A nanobody against a helix-turn-helix protein of Mesomycoplasma hyorhinis

A tyrosine, offering both an aromatic ring and a hydrogen-bonding hydroxyl, sits on a helix of the target, a helix-turn-helix domain-containing protein from Mesomycoplasma hyorhinis. The binder is a nanobody. All structures and effects on binding described here come from prediction, and none from laboratory measurement.

Target sequence: MKYSLEFKLECVKKYKKGIEIKKPDFAKTSQKNFLNQVNFWEKIYDKLGVEGLKKKPRNKKWTINQRLNIVKRFLAVEPIVKISLENNLNPSQISFWAKKYLESGISGLELNKGRPIMK

Starting nanobody: EVQLVESGGGLVQPGGSLRLSCAASGFTVSTSLTAWFRQAPGKEREFVAESPAKGKINYGASVVGRFTMSRDDSKNTVYLQMNSLRAEDTAVYYCAALVLLPGGLVRPYWGQGTLVTVSS

The two are predicted to dock like this:
């Protein structure tokens, strides 16, 4: 489990006040790297508020250029699992886009709402 | 067994021309996507051109108007004609393909590259 919104907000509040923040025991990172993460949360909070720290839904719609970027990373032999995890994207979707791209180039990525048509 | 073998690299002066070839074996270029990439020393790999199985050839912004990609299906070979060469075109040029294998699997393949040096 990643850090909860409430935990992040508490860390940002303490960080702004200069109060010492100890990394939680379950964190695998170093104390220094954890504090760098808290600093990053503060910057997000200052720009976007609470909404910036919340988890985002997985219902992203993909533009044609975003699909092209994904397929070009696949062509560059980036592991499909890495691309999938970094983008919250099913590996079968990456394969489908790669096939459409193989067949017709960028025009093959002009899909209705970006959903796989088949099975 | 899929193979891509590039040739035609060499030393050329600015303003000059070279033609690169990529001989493919183990798959048919006309039913695949083929592409050219390049990598200059210390830089990330840059897209140069692509030819899908059907449709238009596309080019990277840095080479459009100067480079022309073509395909000879009878020789199962793709080409990159490079004109008006500049020093910044110096790189190892790679041929790549997306190949549809039996069973419907799509896989990328890469050649070993050919060096193009543009120097006065």
């Amino acid at each position: 489990m990643k850090y909860s919104l409430e935990f992040k907000l508490e860390c940002v509040k303490k960080y702004k006040k200069g109060i010492e923040i100890k990394k939680p025991d379950f964190a695998k990172t170093s104390q220094k790297n954890f504090l760098n993460q808290v600093n990053f949360w503060e910057k997000i909070y200052d720009k976007l508020g609470v909404e910036g720290l919340k988890k985002k839904p997985r219902n992203k719609k993909w533009t044609i250029n975003q699909r092209l970027n994904i397929v070009k990373r696949f062509l560059a032999v980036e592991p499909i699992v890495k691309i999938s995890l970094e983008n919250n994207l099913n590996p079968s979707q990456i394969s489908f886009w790669a096939k459409k791209y193989l067949e017709s180039g960028i025009s093959g990525l002009e899909l209705n709402k970006g959903r796989p048509i088949m099975k | 067994e899929v193979q891509l073998v590039e040739s035609g690299g060499g030393l050329v002066q600015p303003g000059g021309s070279l033609r690169l070839s990529c001989a493919a074996s183990g798959f048919t270029v006309s039913t695949s996507l083929t592409a050219w990439f390049r990598q200059a020393p210390g830089k990330e790999r840059e897209f140069v051109a692509e030819s899908p199985a059907k449709g238009k050839i596309n080019y990277g912004a840095s080479v459009v108007g100067r480079f022309t990609m073509s395909r000879d299906d009878s020789k199962n070979t793709v080409y990159l004609q490079m004109n008006s060469l500049r020093a910044e075109d110096t790189a190892v040029y790679y041929c790549a393909a997306l190949v549809l294998l039996p069973g419907g699997l799509v896989r990328p393949y890469w050649g070993q590259g050919t060096l193009v040096t543009v120097s006065s």

Residues are numbered sequentially along each chain, not by an antibody scheme. The tyrosine is the target's Tyr101. It shares a helix with Leu102, Glu103 and Ser104, while another target helix presents Phe74 and Leu75. The nanobody meets this surface with its three CDR loops and part of its framework. Each mutant is compared with the parent, the best design up to that point.

The first mutant has phenylalanine in place of Leu33, in the binder's CDR1, and is a predicted improvement on the parent. Leucine packs against the target's Tyr101 and Leu102; phenylalanine keeps both and also reaches Leu75. The broad ring probably bridges the two helices better, outweighing contacts lost between binder Leu98 and target Tyr101 and between binder Trp110 and target Ala76. This mutant becomes the parent.

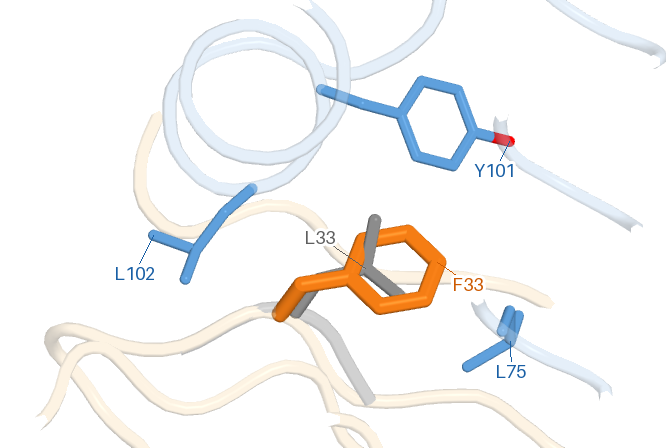
Phenylalanine (orange) in place of the binder's Leu33 (gray), with target Leu75, Tyr101 and Leu102 (blue). Dashes in these pictures mark polar contacts in a single prediction; the text goes by what most predictions agree on, which may be fewer bonds.

Lysine in place of Pro108, in CDR3, renders the binder far less sticky in the model. Proline lies against the target's Phe74, Leu75 and Val77, whereas the mutant finds no reliable pose. A flexible, charged chain seems a poor substitute for a compact ring on this greasy patch.

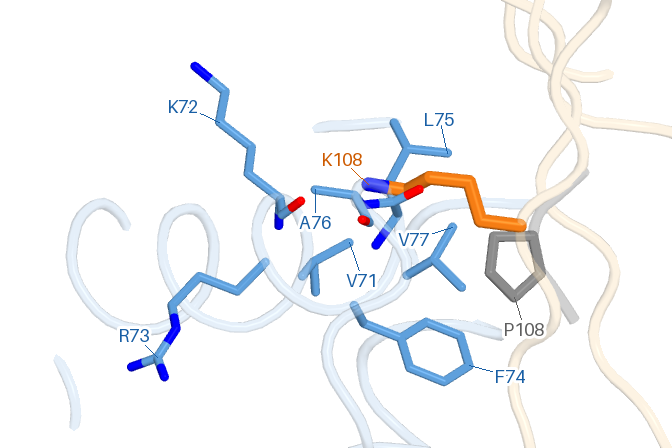
Lysine in place of binder Pro108, near target Phe74, Leu75 and Val77.

With asparagine in place of Pro52, in CDR2, predicted binding is greatly diminished. Proline rests on the target's Ser104 and Gly105, and without it the complex cannot be modelled with confidence. Its rigidity may position the next residues, binder Ala53 and Lys54, for their backbone hydrogen bonds to target Leu102 and Glu103.

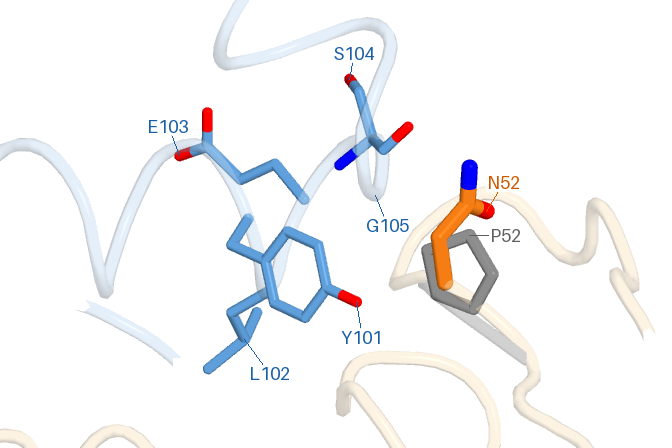
Asparagine in place of binder Pro52, with target residues Tyr101 through Gly105.

Leucine in place of Ala97, at the base of CDR3, is predicted to weaken binding sharply. Alanine only grazes the target's Leu75, and the mutant has no dependable pose. So slight a contact does not explain the loss, though the added bulk may disturb the loop.

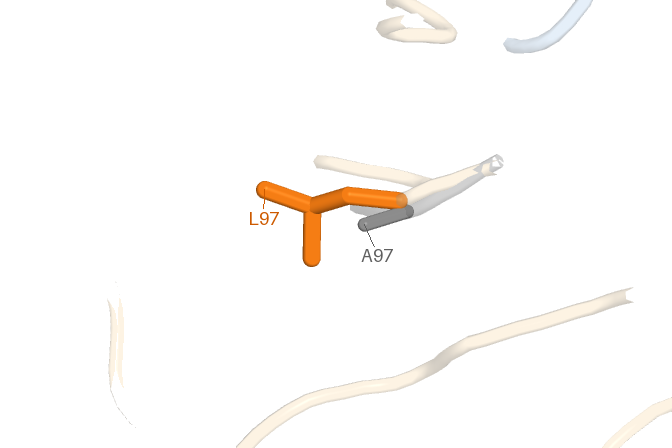
Leucine in place of binder Ala97, with no target residue near enough to draw.

Lysine in place of Phe33, together with leucine in place of Val99 in CDR3, probably leaves the binder holding on much less tightly. The ring that spans target Leu75, Tyr101 and Leu102 is gone, and no convincing pose remains. Valine merely brushes Leu102, so a charge amid nonpolar residues is the likelier cause, but the edits are not separated.

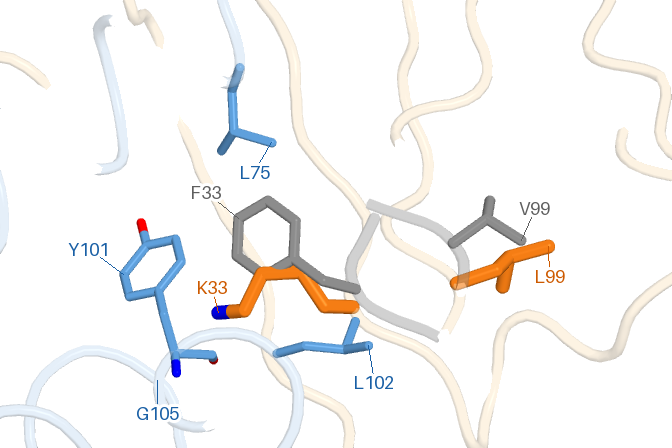
Lysine and leucine in place of binder Phe33 and Val99, with target Leu75, Tyr101 and Leu102.

For histidine in place of Lys54 and isoleucine in place of Pro108, the likely result is much worse binding. In the parent, Lys54 bonds to target Glu103 backbone to backbone, and Pro108 covers target Phe74, Leu75 and Val77. The mutant's placement is uncertain. Isoleucine is nonpolar, so proline's shape may matter too, although the histidine could also be responsible.

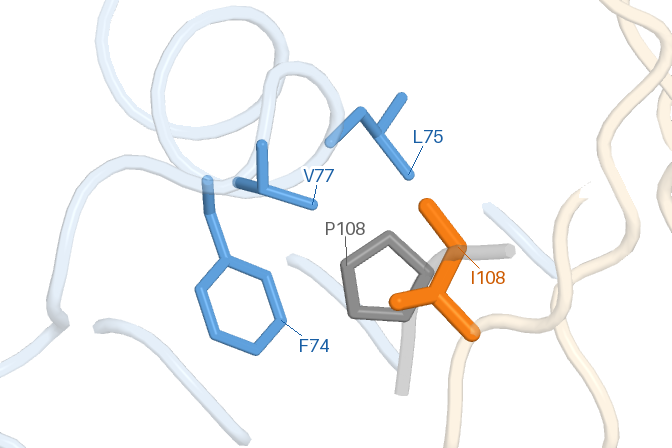
Isoleucine in place of binder Pro108, with target Phe74, Leu75 and Val77.

The mutant with arginine in place of both Ser32 in CDR1 and Leu98 in CDR3 is a large predicted regression. Serine hardly meets the target's Leu102, but leucine nestles among Phe74, Leu75 and Leu102. No trustworthy pose emerges. Burying a charge at position 98 would be costly, though either arginine may contribute.

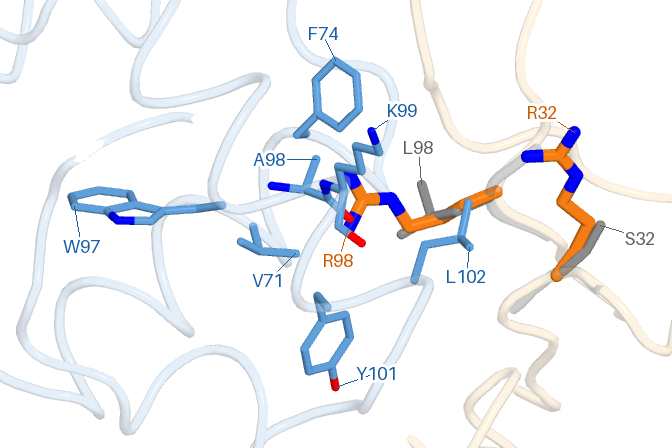
Arginine in place of binder Ser32 and Leu98, near target Phe74, Tyr101 and Leu102.

Aspartate in place of Glu50, in CDR2, makes the modelled binder far less adherent. Glutamate both packs against the target's Tyr101 and hydrogen-bonds to it, while the mutant settles into no clear pose. Aspartate keeps the charge but is one carbon shorter, which suggests that reach matters here.

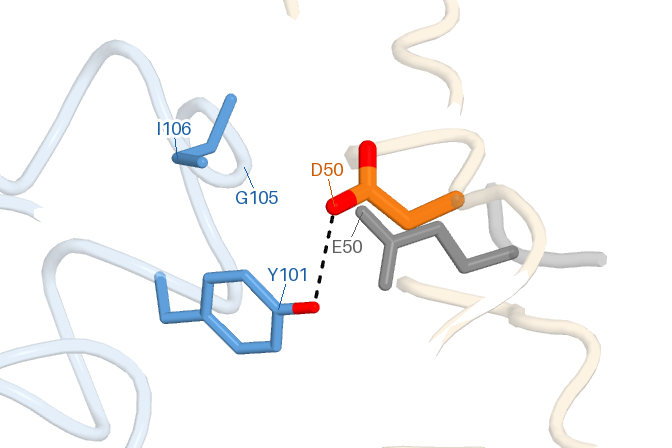
Aspartate in place of binder Glu50, with target Tyr101, Gly105 and Ile106.

With isoleucine in place of Phe33, expected binding falls steeply. The ring's contacts with target Leu75, Tyr101 and Leu102 give way to an unresolved pose. Hydrophobicity alone appears insufficient, since a short, branched chain cannot cover the same span.

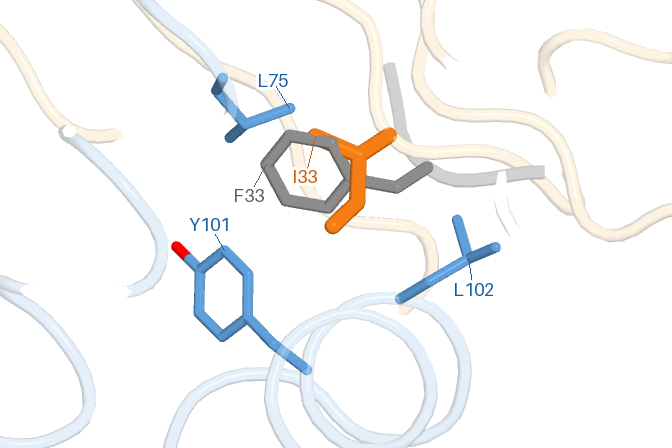
Isoleucine in place of binder Phe33, with target Leu75, Tyr101 and Leu102.

Isoleucine in place of Leu98 is predicted to weaken binding greatly. The new side chain keeps target Leu75 and Leu102 but trades Phe74 for Tyr101, and the binder's Val106 picks up Phe74. These exchanges do not obviously account for so large a drop; branching nearer the backbone may spoil a close fit.

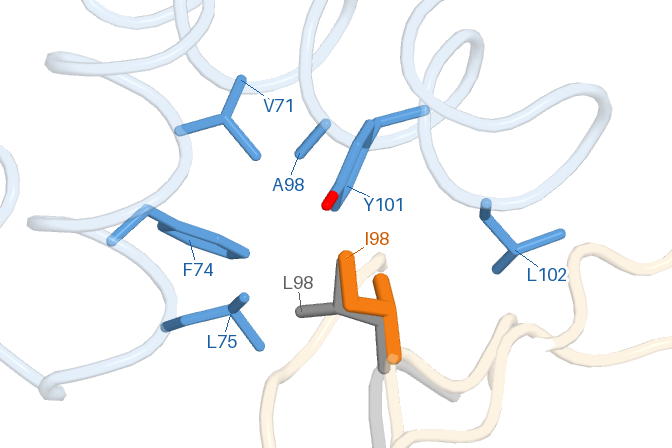
Isoleucine in place of binder Leu98, among target Phe74, Leu75, Tyr101 and Leu102.

Isoleucine in place of Thr31 and methionine in place of Phe33, both in CDR1, probably loosen the binder's grip considerably. Position 31 skims the target's Leu102 before and after. Methionine retains Tyr101 and Leu102 but loses Leu75, which fits the idea of a bridging ring, although its effect is not isolated.

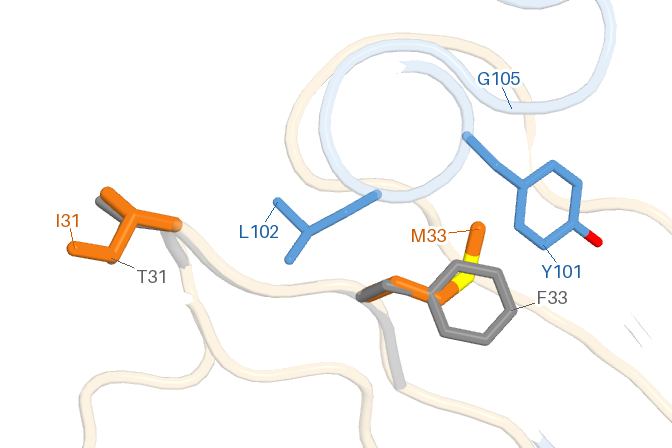
Isoleucine and methionine in place of binder Thr31 and Phe33, with target Tyr101, Leu102 and Gly105.

Glycine in place of Leu98 with tyrosine in place of Arg107, both in CDR3, likely means far worse binding. Arginine has only glancing contact with the target's Phe74, whereas leucine fills the space among Phe74, Leu75 and Leu102. The mutant yields no credible pose. Glycine would leave that space empty, but the tyrosine may share the blame.

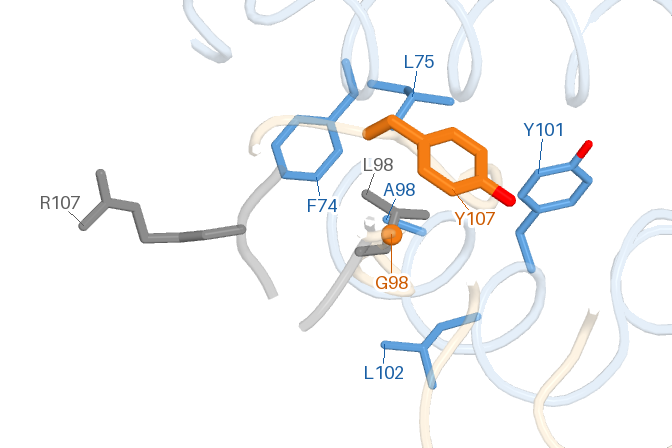
Glycine and tyrosine in place of binder Leu98 and Arg107, with target Phe74, Leu75 and Leu102.

Serine in place of Gly103 and aspartate in place of Leu105, in the binder's CDR3, give a predicted improvement on the parent. Neither position touches the target consistently, before or after, so contacts do not explain the gain. Serine might stiffen the loop, or aspartate might suit the lysine-rich target, but neither is tested alone. Both edits pass into the new parent.

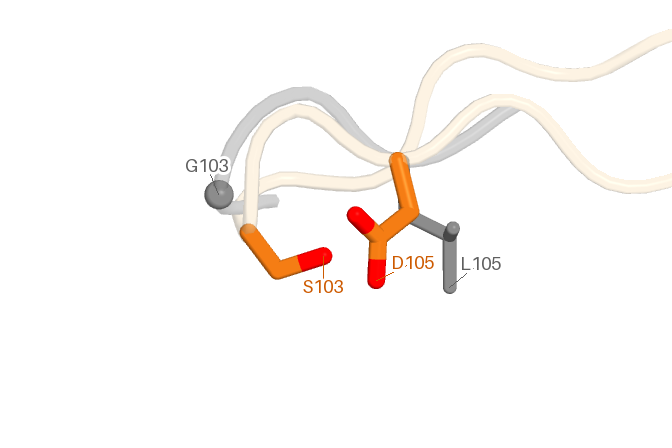
Serine and aspartate in place of binder Gly103 and Leu105, with no target residue near enough to draw.

Leucine in place of Pro52 renders the binder much less sticky, by prediction. Proline's seat on target Ser104 and Gly105 is replaced by no well-defined pose. Polar and nonpolar substitutes fare alike, which points to the ring's shape or its restraint of the backbone.

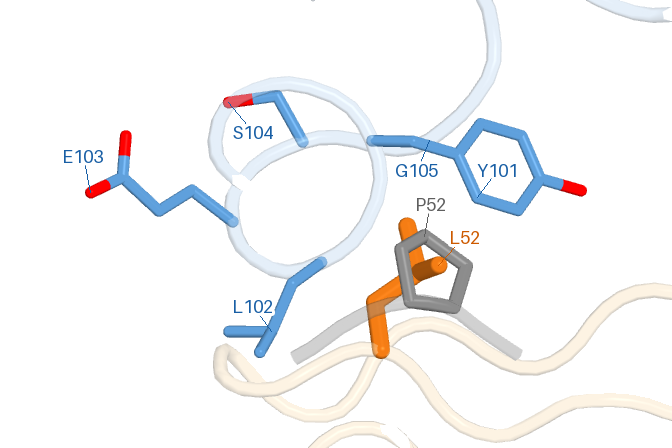
Leucine in place of binder Pro52, with target residues Tyr101 through Gly105.

With phenylalanine in place of the binder's Leu101, in CDR3, predicted binding is roughly preserved. Neither side chain makes lasting contact with the target, so the ring presumably has nothing to add. The parent keeps its leucine.

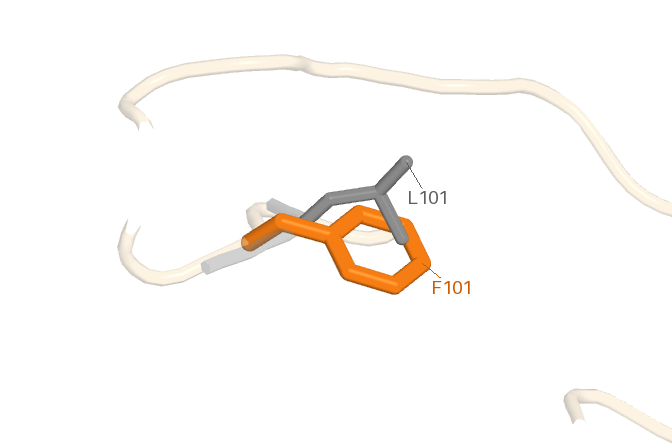
Phenylalanine in place of binder Leu101, with no target residue near enough to draw.

Arginine in place of Glu50 is predicted to weaken binding severely. Glutamate's hydrogen bond and packing with target Tyr101 give way to a pose too uncertain to interpret. Arginine cannot accept that bond and brings a positive charge near target Lys72. Taken with the aspartate mutant, this suggests that both length and chemistry count.

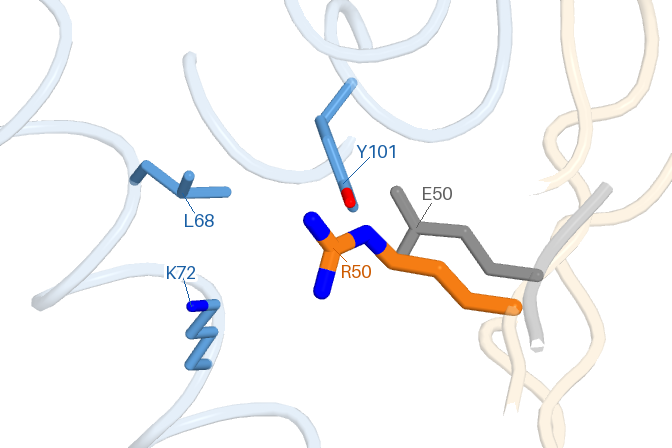
Arginine in place of binder Glu50, with target Leu68, Lys72 and Tyr101.

The best design overall carries Phe33, Ser103 and Asp105. It is predicted to bind better than the starting nanobody, with moderate confidence in the modelled interface.

Final nanobody: EVQLVESGGGLVQPGGSLRLSCAASGFTVSTSFTAWFRQAPGKEREFVAESPAKGKINYGASVVGRFTMSRDDSKNTVYLQMNSLRAEDTAVYYCAALVLLPSGDVRPYWGQGTLVTVSS

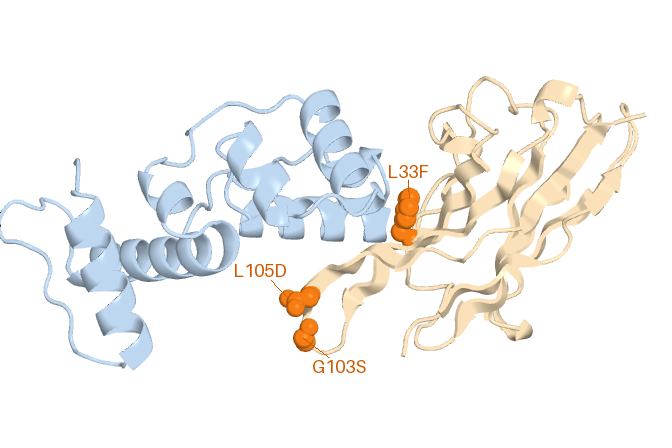
The final complex, with the target pale blue, the binder pale orange and side chains that differ from the start as orange spheres.

Against this target, the predictions favor closely fitted nonpolar side chains: an aromatic ring at binder position 33 across target Leu75, Tyr101 and Leu102, leucine at 98 among target Phe74, Leu75 and Leu102, and proline at 108 over target Phe74, Leu75 and Val77. The binder's framework residues Phe37 and Trp110 also cover target Leu75, with Trp110 hydrogen-bonding to its backbone, though neither is varied here.

In CDR2 the predictions favor glutamate at 50 to reach target Tyr101, and proline at 52, just ahead of the backbone bonds to target Leu102 and Glu103. They also favor the pair of Ser103 and Asp105 in the binder's CDR3, away from direct contact. They argue against charges on the nonpolar patch, extra bulk at binder position 97 and replacing either proline. Even conservative swaps, such as isoleucine at 98 or aspartate at 50, carry a large predicted cost.